A tyrosine on a short helix, with strand phenylalanines and loops bearing lysine and arginine around it, marked the modelled binding site on a bacterial probable cold shock protein A.

Target sequence: MTITGTVKWFNAEKGFGFIARADGPDVFVHYSGIIGQGFRSLAEDDRVQFEISQGKRGPQAVQVQRVEATVGAAAGSSDSG

Starting antibody Fv: VH: EVQLVQSGAEVKKPGASVKVSCKASGYTFTDYAYYWVRQAPGQGLEWIGEIDLALRTINFNEKFKSRATLTVDTSTSTAYLELSSLRSEDTAVYYCARTRPEHYWGQGTLVTVSS VL: DIQMTQSPSSLSASVGDRVTITCKASQNVYNSLAWFQQKPGKAPKGLIYSANTLQSGVPSRFSGSGSGTDFTLTISSLQPEDFATYYCQQDHYVPSTFGQGTKVEIK

A model of the two together, with the target as the first chain:
Amino acid sequence: MTITGTVKWFNAEKGFGFIARADGPDVFVHYSGIIGQGFRSLAEDDRVQFEISQGKRGPQAVQVQRVEATVGAAAGSSDSG
Amino acid sequence: EVQLVQSGAEVKKPGASVKVSCKASGYTFTDYAYYWVRQAPGQGLEWIGEIDLALRTINFNEKFKSRATLTVDTSTSTAYLELSSLRSEDTAVYYCARTRPEHYWGQGTLVTVSS
Amino acid sequence: DIQMTQSPSSLSASVGDRVTITCKASQNVYNSLAWFQQKPGKAPKGLIYSANTLQSGVPSRFSGSGSGTDFTLTISSLQPEDFATYYCQQDHYVPSTFGQGTKVEIK
């Protein structure tokens, strides 16, 4: 089941963070749950789609990828360093 | 450069304990997860458990949970595996490894358990 | 426990050959899949993490693909130093588990 949310924070050096969603608690995200399309981390306020899986430490986001509403200049925005 | 250097080979009697060390260098020790894997002679790889210093979690293969202890000493950047109540089938090379996201492995420590 | 089944268990190949090794998980492990190379008497060496991402310092002839339950490691042009045993590992579920290995030998 695919869910949308907004990245609350992600620490690129430690490789984890949280995704906020409108109708539930924040969801833990680990780097291993991020789809590798040139981006291995997430930035605050990124809109993402994901699934929730029961993994090593309970519920976590998997199949995480940025939501692209249109093909355009916003595509390919990078995480801020 | 990332390095994990393990303690030397051990010979133990059944019923004893062994403590294998894994000294890390070349990076910030506490930002990573460390897992332990063993390989019996001529066999594949068996995961024992993991201590994640960034997430502050520990996970064990249930097979080893009652006999294995994972600890760290952050002042020496060293991870430890202690395995108690040793038996002959515990004879293996024991590896420490670091992940996140890249995997780096120590050189291995042969533990031989024989009467 | 998640079973990881590699195919083939062994293969013989010549320098320059394209080599394909598969790894099948008994359950969905998403993209939490790594590949390792191990030479006799040596520790495993990381090649690929997150199913498809090459580790630093690993030659570009190695590539990984797949997600979910079916994964592939490909060596596009086998070199003399690539004769080794290769393992996959899932790390989504506890315990983390490895495939049984695939031995790549000189033909």
């Amino acid at each position: 089941m695919t869910i949308t949310g907004t990245v609350k924070w992600f620490n690129a050096e430690k490789g984890f963070g949280f995704i906020a969603r409108a109708d539930g608690p924040d969801v833990f995200v680990h780097y291993s749950g991020i789809i590798g399309q040139g981006f291995r981390s997430l930035a605050e306020d990124d809109r993402v789609q994901f699934e929730i899986s029961q993994g090593k430490r309970g519920p976590q986001a998997v199949q995480v990828q940025r939501v692209e509403a249109t093909v355009g200049a916003a595509a390919g925005s990078s995480d801020s360093g | 450069e990332v390095q994990l250097v393990q303690s030397g080979a051990e010979v133990k009697k059944p019923g004893a304990s062994v403590k294998v060390s894994c000294k890390a260098s070349g990076y910030t020790f506490t930002d990573y997860a460390y897992y332990w894997v063993r390989q019996a002679p001529g066999q594949g790889l068996e995961w024992i458990g993991e201590i994640d210093l960034a997430l502050r979690t520990i996970n064990f293969n249930e097979k080893f949970k009652s006999r294995a202890t994972l600890t760290v000493d952050t002042s020496t950047s060293t991870a430890y595996l202690e395995l108690s109540s040793l038996r002959s089938e515990d004879t293996a090379v024991y590896y420490c490894a670091r992940t996140r996201p890249e995997h780096y492995w120590g050189q291995g420590t042969l533990v031989t358990v024989s009467s | 426990d998640i079973q990881m089944t590699q195919s083939p268990s062994s293969l013989s190949a010549s320098v320059g050959d394209r080599v394909t090794i598969t790894c099948k998980a008994s359950q969905n492990v998403y993209n939490s899949l790594a590949w390792f190379q191990q030479k006799p008497g040596k520790a495993p060496k990381g090649l690929i993490y997150s199913a498809n991402t090459l580790q630093s310092g690993v030659p570009s002839r190695f590539s990984g693909s797949g997600s979910g339950t079916d994964f592939t490691l490909t060596i596009s042009s086998l070199q003399p130093e690539d004769f080794a045993t290769y393992y996959c590992q899932q790390d989504h579920y506890v315990p983390s588990t490895f495939g049984q290995g695939t031995k790549v030998e000189i033909k």

All structures and binding effects here were computed estimates, which only experiments could confirm. Residues were numbered sequentially along each chain, not by an antibody scheme. Each design was made from, and compared with, the best sequence so far, called the parent sequence.

In the starting model, heavy-chain L55 lay against target F16, F28 and R57, while heavy-chain E50 and light-chain D91 formed salt bridges with target K56.

## Heavy-chain P101Y

Heavy-chain P101Y, in CDR-H3, was predicted to stabilize the complex greatly. The proline had touched only the target's helical tyrosine, Y31. The new side chain lay against target G15, Y31 and F39 and hydrogen-bonded to the backbones of A12 and R40, while its own backbone bonded to Y31.

A ring tipped with a hydroxyl seemed to suit this mix of aromatic surface and exposed backbone, outweighing contacts lost by heavy-chain A54 and R100. This design became the parent sequence.

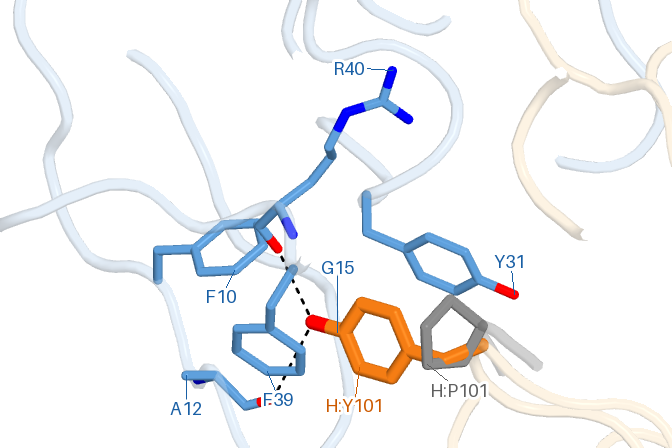
Heavy-chain P101Y, with the old side chain in gray, the new one in orange, and target residues including A12, Y31, F39 and R40 in blue. These views use one predicted model apiece and draw its polar contacts as dashes; only those that persist from model to model count as bonds in the text.

## Light-chain S50N

Predicted stability was essentially unchanged by light-chain S50N in CDR-L2. Asparagine kept serine's backbone hydrogen bond to target R40 and added packing against target Y31 and R40. Heavy-chain Y101 meanwhile lost its bond to the R40 backbone, possibly cancelling any benefit. Serine stayed.

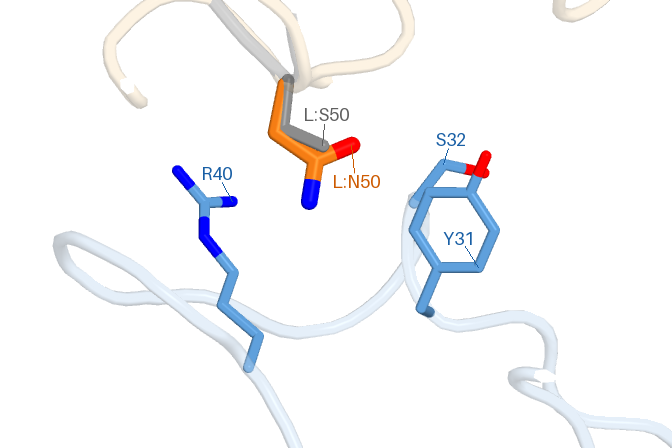
Light-chain S50N beside target Y31, S32 and R40.

## Heavy-chain Y101K

Heavy-chain Y101K gave a predicted loss. Lysine still reached the backbone of target A12 and lay along G15 and Y31, but gave up the F39 contact and the hydrogen bonds to Y31 and R40. A flexible, charged chain apparently replaced only part of what the ring supplied, and tyrosine was kept.

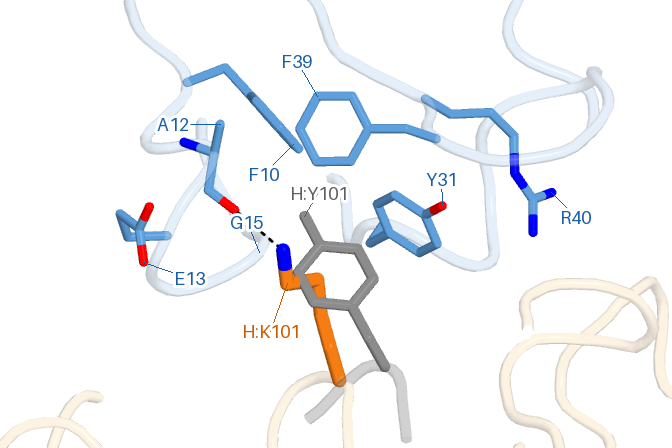
Heavy-chain Y101K among target A12, G15, Y31, F39 and R40.

## Light-chain Y30R

In CDR-L1, light-chain Y30R was predicted to destabilize the complex severely. The tyrosine had covered target S53, V62 and Q63. The mutant could not be placed reliably, so its contacts were unknown, and loss of that flat packing surface was only a plausible cause.

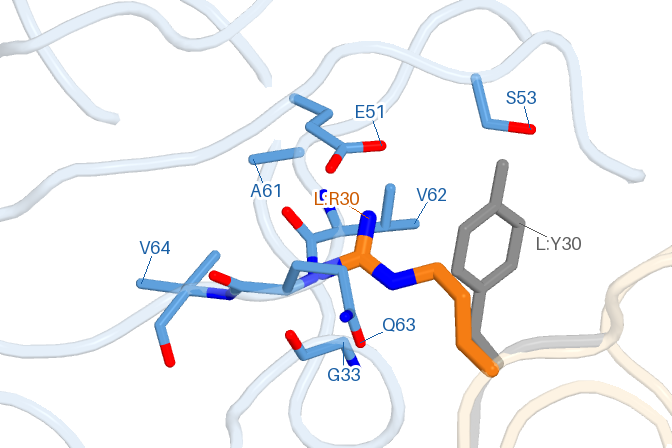
Light-chain Y30R laid onto the parent's pose, near target S53, V62 and Q63.

## Heavy-chain Y101W

A predicted loss followed heavy-chain Y101W. Tryptophan preserved the packing against target G15, Y31 and F39, but not the hydrogen bonds to the A12 and R40 backbones. Together with the lysine result, this suggested that the position benefited from both tyrosine's ring and its hydroxyl.

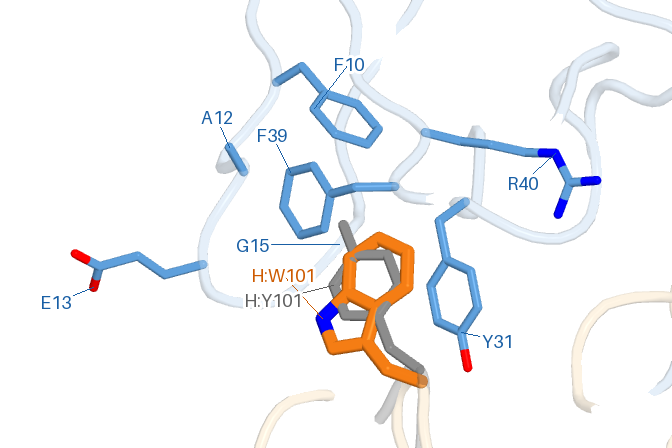
Heavy-chain Y101W with target A12, G15, Y31, F39 and R40.

## Light-chain N31G

The CDR-L1 mutation light-chain N31G was predicted to be about neutral. In the parent sequence, asparagine only grazed target S32, I34, I35 and Q63, and glycine retained a faint contact with S32. The side chain probably contributed little, and the mutation was not adopted.

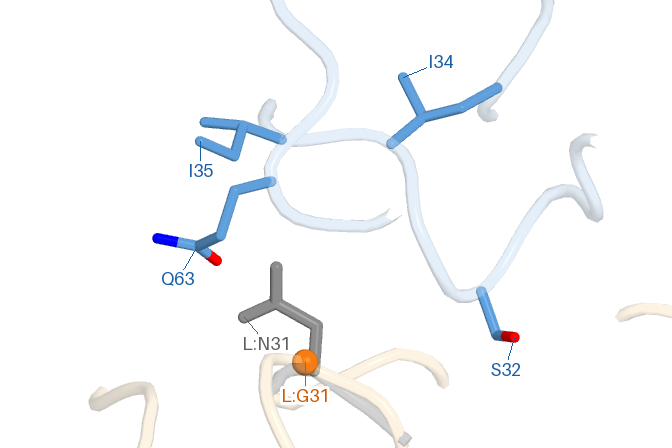
Light-chain N31G near target S32, I34, I35 and Q63.

## Heavy-chain A54F

Heavy-chain A54F, in CDR-H2, was predicted to destabilize the complex. Alanine had scarcely reached target F16, whereas phenylalanine rested against both K14 and F16, and further packing appeared elsewhere. Heavy-chain Y101 lost its bond to the target R40 backbone, but that had also happened in the neutral light-chain S50N design, so the contacts did not fully explain the result.

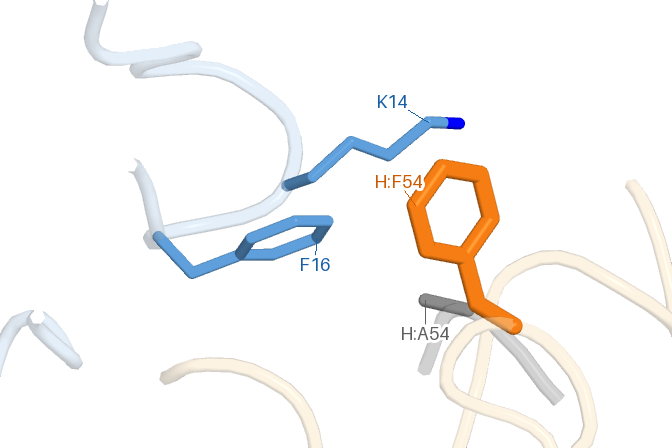
Heavy-chain A54F beside target K14 and F16.

## Heavy-chain R100Y

Heavy-chain R100Y, in CDR-H3, brought a large predicted loss. Arginine had lain along target E13 and K14 and hydrogen-bonded to the E13 backbone. Tyrosine abandoned that loop for target F16. Although other binder residues gained contacts, a rigid ring may have been hard to accommodate next to heavy-chain Y101.

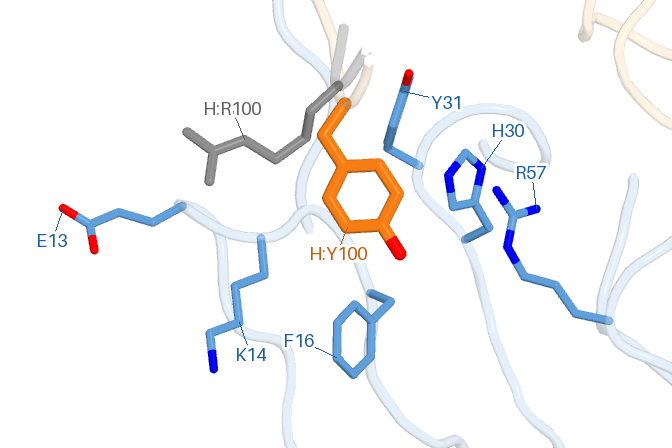
Heavy-chain R100Y with target E13, K14, F16 and Y31.

## Light-chain Y49M

The framework mutation light-chain Y49M was predicted to destabilize the complex. Tyrosine had only brushed target F39, and methionine made no lasting contact. Light-chain N52 also lost its hydrogen bond to the target G36 backbone, hinting that the ring helped position the adjoining CDR-L2.

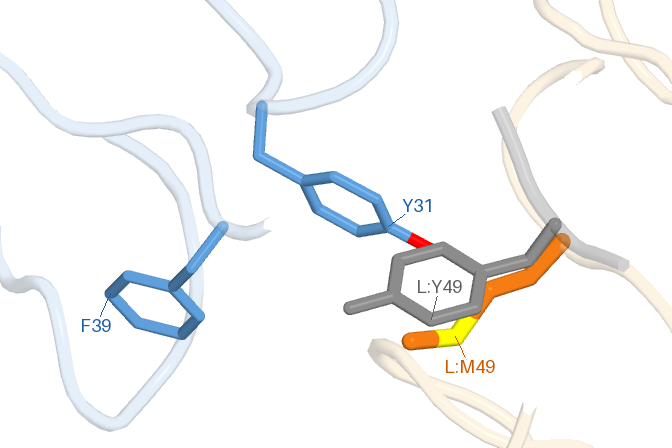
Light-chain Y49M near target Y31 and F39.

## Light-chain S50Y

With light-chain S50Y came a large predicted loss. Tyrosine kept the backbone bond to target R40 and added packing against target Y31, S32 and R40. However, light-chain N52 lost its bond to target G36, and heavy-chain R100 its packing against target E13. The bulky ring may have pushed other parts of the interface out of register.

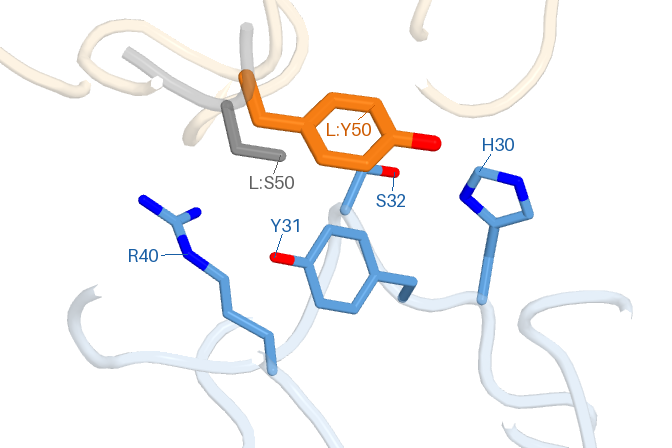
Light-chain S50Y with target H30, Y31, S32 and R40.

## Light-chain Y30S

Light-chain Y30S was predicted to destabilize the complex strongly. No dependable pose emerged to show what replaced tyrosine's contacts with target S53, V62 and Q63. Since a small polar residue and the long, charged arginine both fared badly, the ring itself probably mattered.

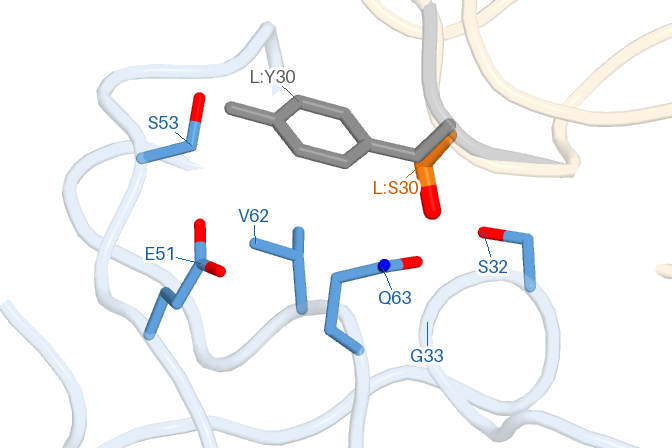
Light-chain Y30S laid onto the parent's pose, beside target S53, V62 and Q63.

## Light-chain T53K

In CDR-L2, light-chain T53K produced a predicted loss. Threonine had sat against target G38 and hydrogen-bonded to its backbone. Lysine bonded instead to the target G36 and Q37 backbones, while light-chain N52 lost its own bond to G36. The new positive charge also lay close to target R40, where repulsion was likely.

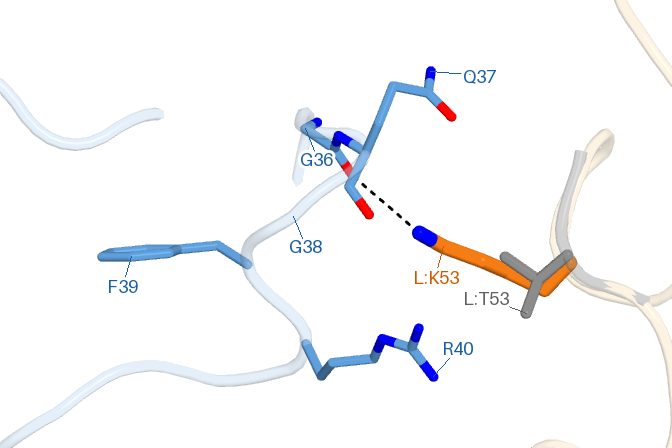
Light-chain T53K along the target loop from G36 to R40.

## Light-chain S50E

Light-chain S50E yielded neither a clear predicted gain nor a loss. Glutamate retained the backbone bond to target R40 and added contacts with target Y31, S32 and R40, but formed no salt bridge. As with asparagine, a medium-sized polar side chain seemed tolerated without advantage, and serine remained.

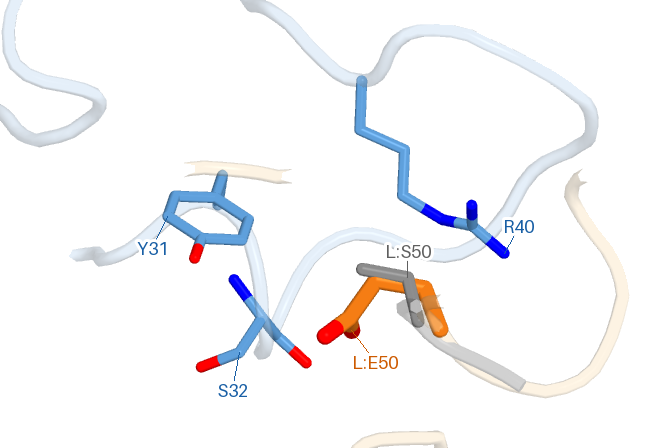
Light-chain S50E beside target Y31, S32 and R40.

## Light-chain Y30N and N52V

Together, light-chain Y30N and N52V were predicted to destabilize the complex. At position 30, asparagine kept contact with target V62 but not S53 or Q63. At position 52, valine could not reproduce the hydrogen bonds to target R40 and the G36 backbone, and merely skimmed that loop. Either mutation could have been responsible, and neither was kept.

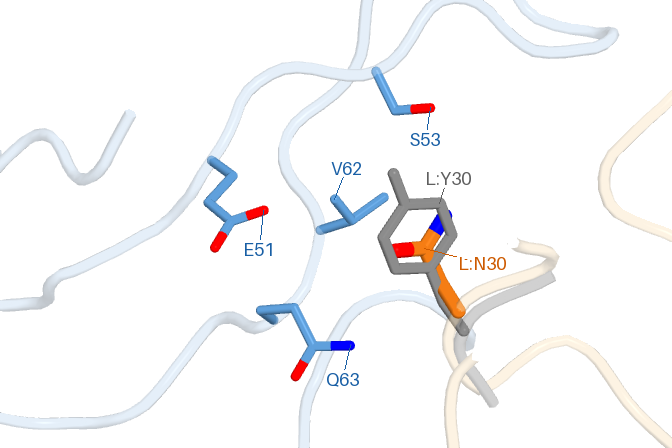
Light-chain Y30N with target E51, S53, V62 and Q63.

## Heavy-chain D31N and light-chain H92F

Pairing heavy-chain D31N in CDR-H1 with light-chain H92F in CDR-L3 gave a predicted gain. Asparagine settled against target K14, which aspartate had hardly reached, and removed a negative charge that had sat near target E13 in the starting model.

Phenylalanine kept histidine's contacts with target G55 and Q60 and the backbone bond to K56, and spread across S53, Q54 and V62. Histidine's hydrogen bond to target S53 disappeared, but light-chain Y30 formed one. Broader packing and reduced repulsion were both plausible contributors, though their effects could not be separated. Both mutations entered the parent sequence.

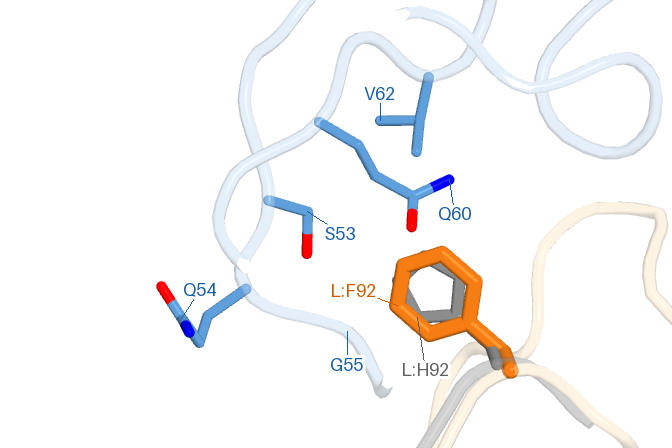
Light-chain H92F with target S53, Q54, G55, Q60 and V62.

## Heavy-chain R100G

Heavy-chain R100G was predicted to stabilize the complex. Arginine had bonded to the target A12 and E13 backbones and lain against E13 and K14, whereas glycine only grazed target Y31. Light-chain Y49 gained packing against that tyrosine, and heavy-chain Y101 lost packing against target R40.

The contacts alone did not account for the gain. Given the large predicted loss with tyrosine here, extra room or backbone freedom may have helped CDR-H3 settle. The mutation was carried forward.

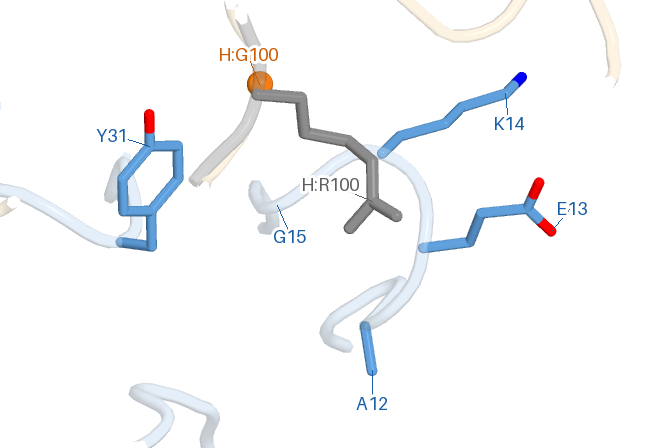
Heavy-chain R100G near target A12, E13, K14 and Y31.

## Heavy-chain E50Y

Heavy-chain E50Y, in CDR-H2, led to a predicted loss. Glutamate's salt bridge with target K56 gave way to simple packing against that lysine, and heavy-chain A54 gained contact with target F16. The charge pair was apparently worth more, and glutamate was retained.

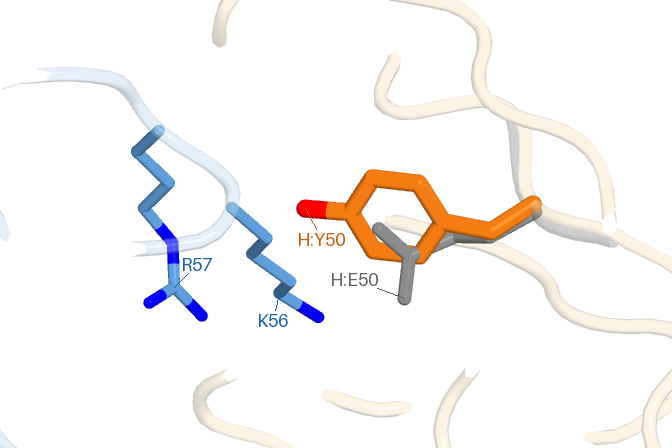
Heavy-chain E50Y beside target K56 and R57.

## The resulting sequence

The best design combined heavy-chain D31N, R100G and P101Y with light-chain H92F. It showed a large predicted gain over the start, with a confidently modelled interface.

Final sequence: VH: EVQLVQSGAEVKKPGASVKVSCKASGYTFTNYAYYWVRQAPGQGLEWIGEIDLALRTINFNEKFKSRATLTVDTSTSTAYLELSSLRSEDTAVYYCARTGYEHYWGQGTLVTVSS VL: DIQMTQSPSSLSASVGDRVTITCKASQNVYNSLAWFQQKPGKAPKGLIYSANTLQSGVPSRFSGSGSGTDFTLTISSLQPEDFATYYCQQDFYVPSTFGQGTKVEIK

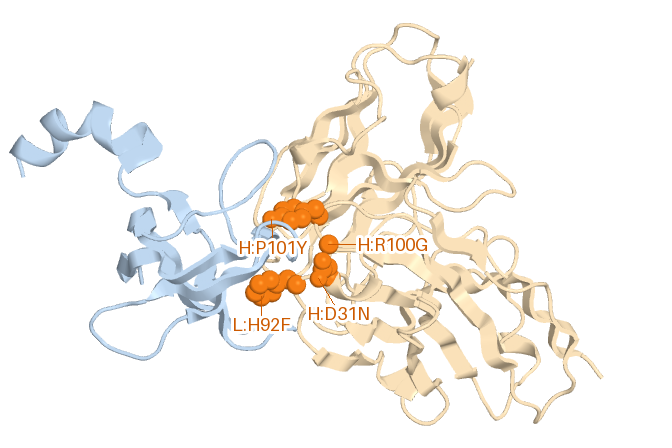
The whole final complex, with the target in pale blue, the binder in pale orange, and side chains that differ from the start as orange spheres.

## What the predictions favored

The predictions favored two tyrosine anchors. Heavy-chain Y101 joined ring packing at target Y31 and F39 with hydrogen bonds to the target backbone, and light-chain Y30 covered target S53, V62 and Q63. Phenylalanine at light-chain 92 and asparagine at heavy-chain 31 were favored as a pair, and glycine was preferred at heavy-chain 100.

Around these, the models favored an acid at heavy-chain 50 facing target K56, and short polar residues at light-chain 52 and 53 along the target's G36 to R40 loop, perhaps supported by light-chain Y49. Heavy-chain L55 kept its hydrophobic contact with target F16 and F28, but was never varied.

The predictions argued against lysine at light-chain 53, near target R40, and against aromatic rings at heavy-chain 50, 54 and 100 or light-chain 50. Each of those rings found something to pack against, yet each was predicted to destabilize the complex.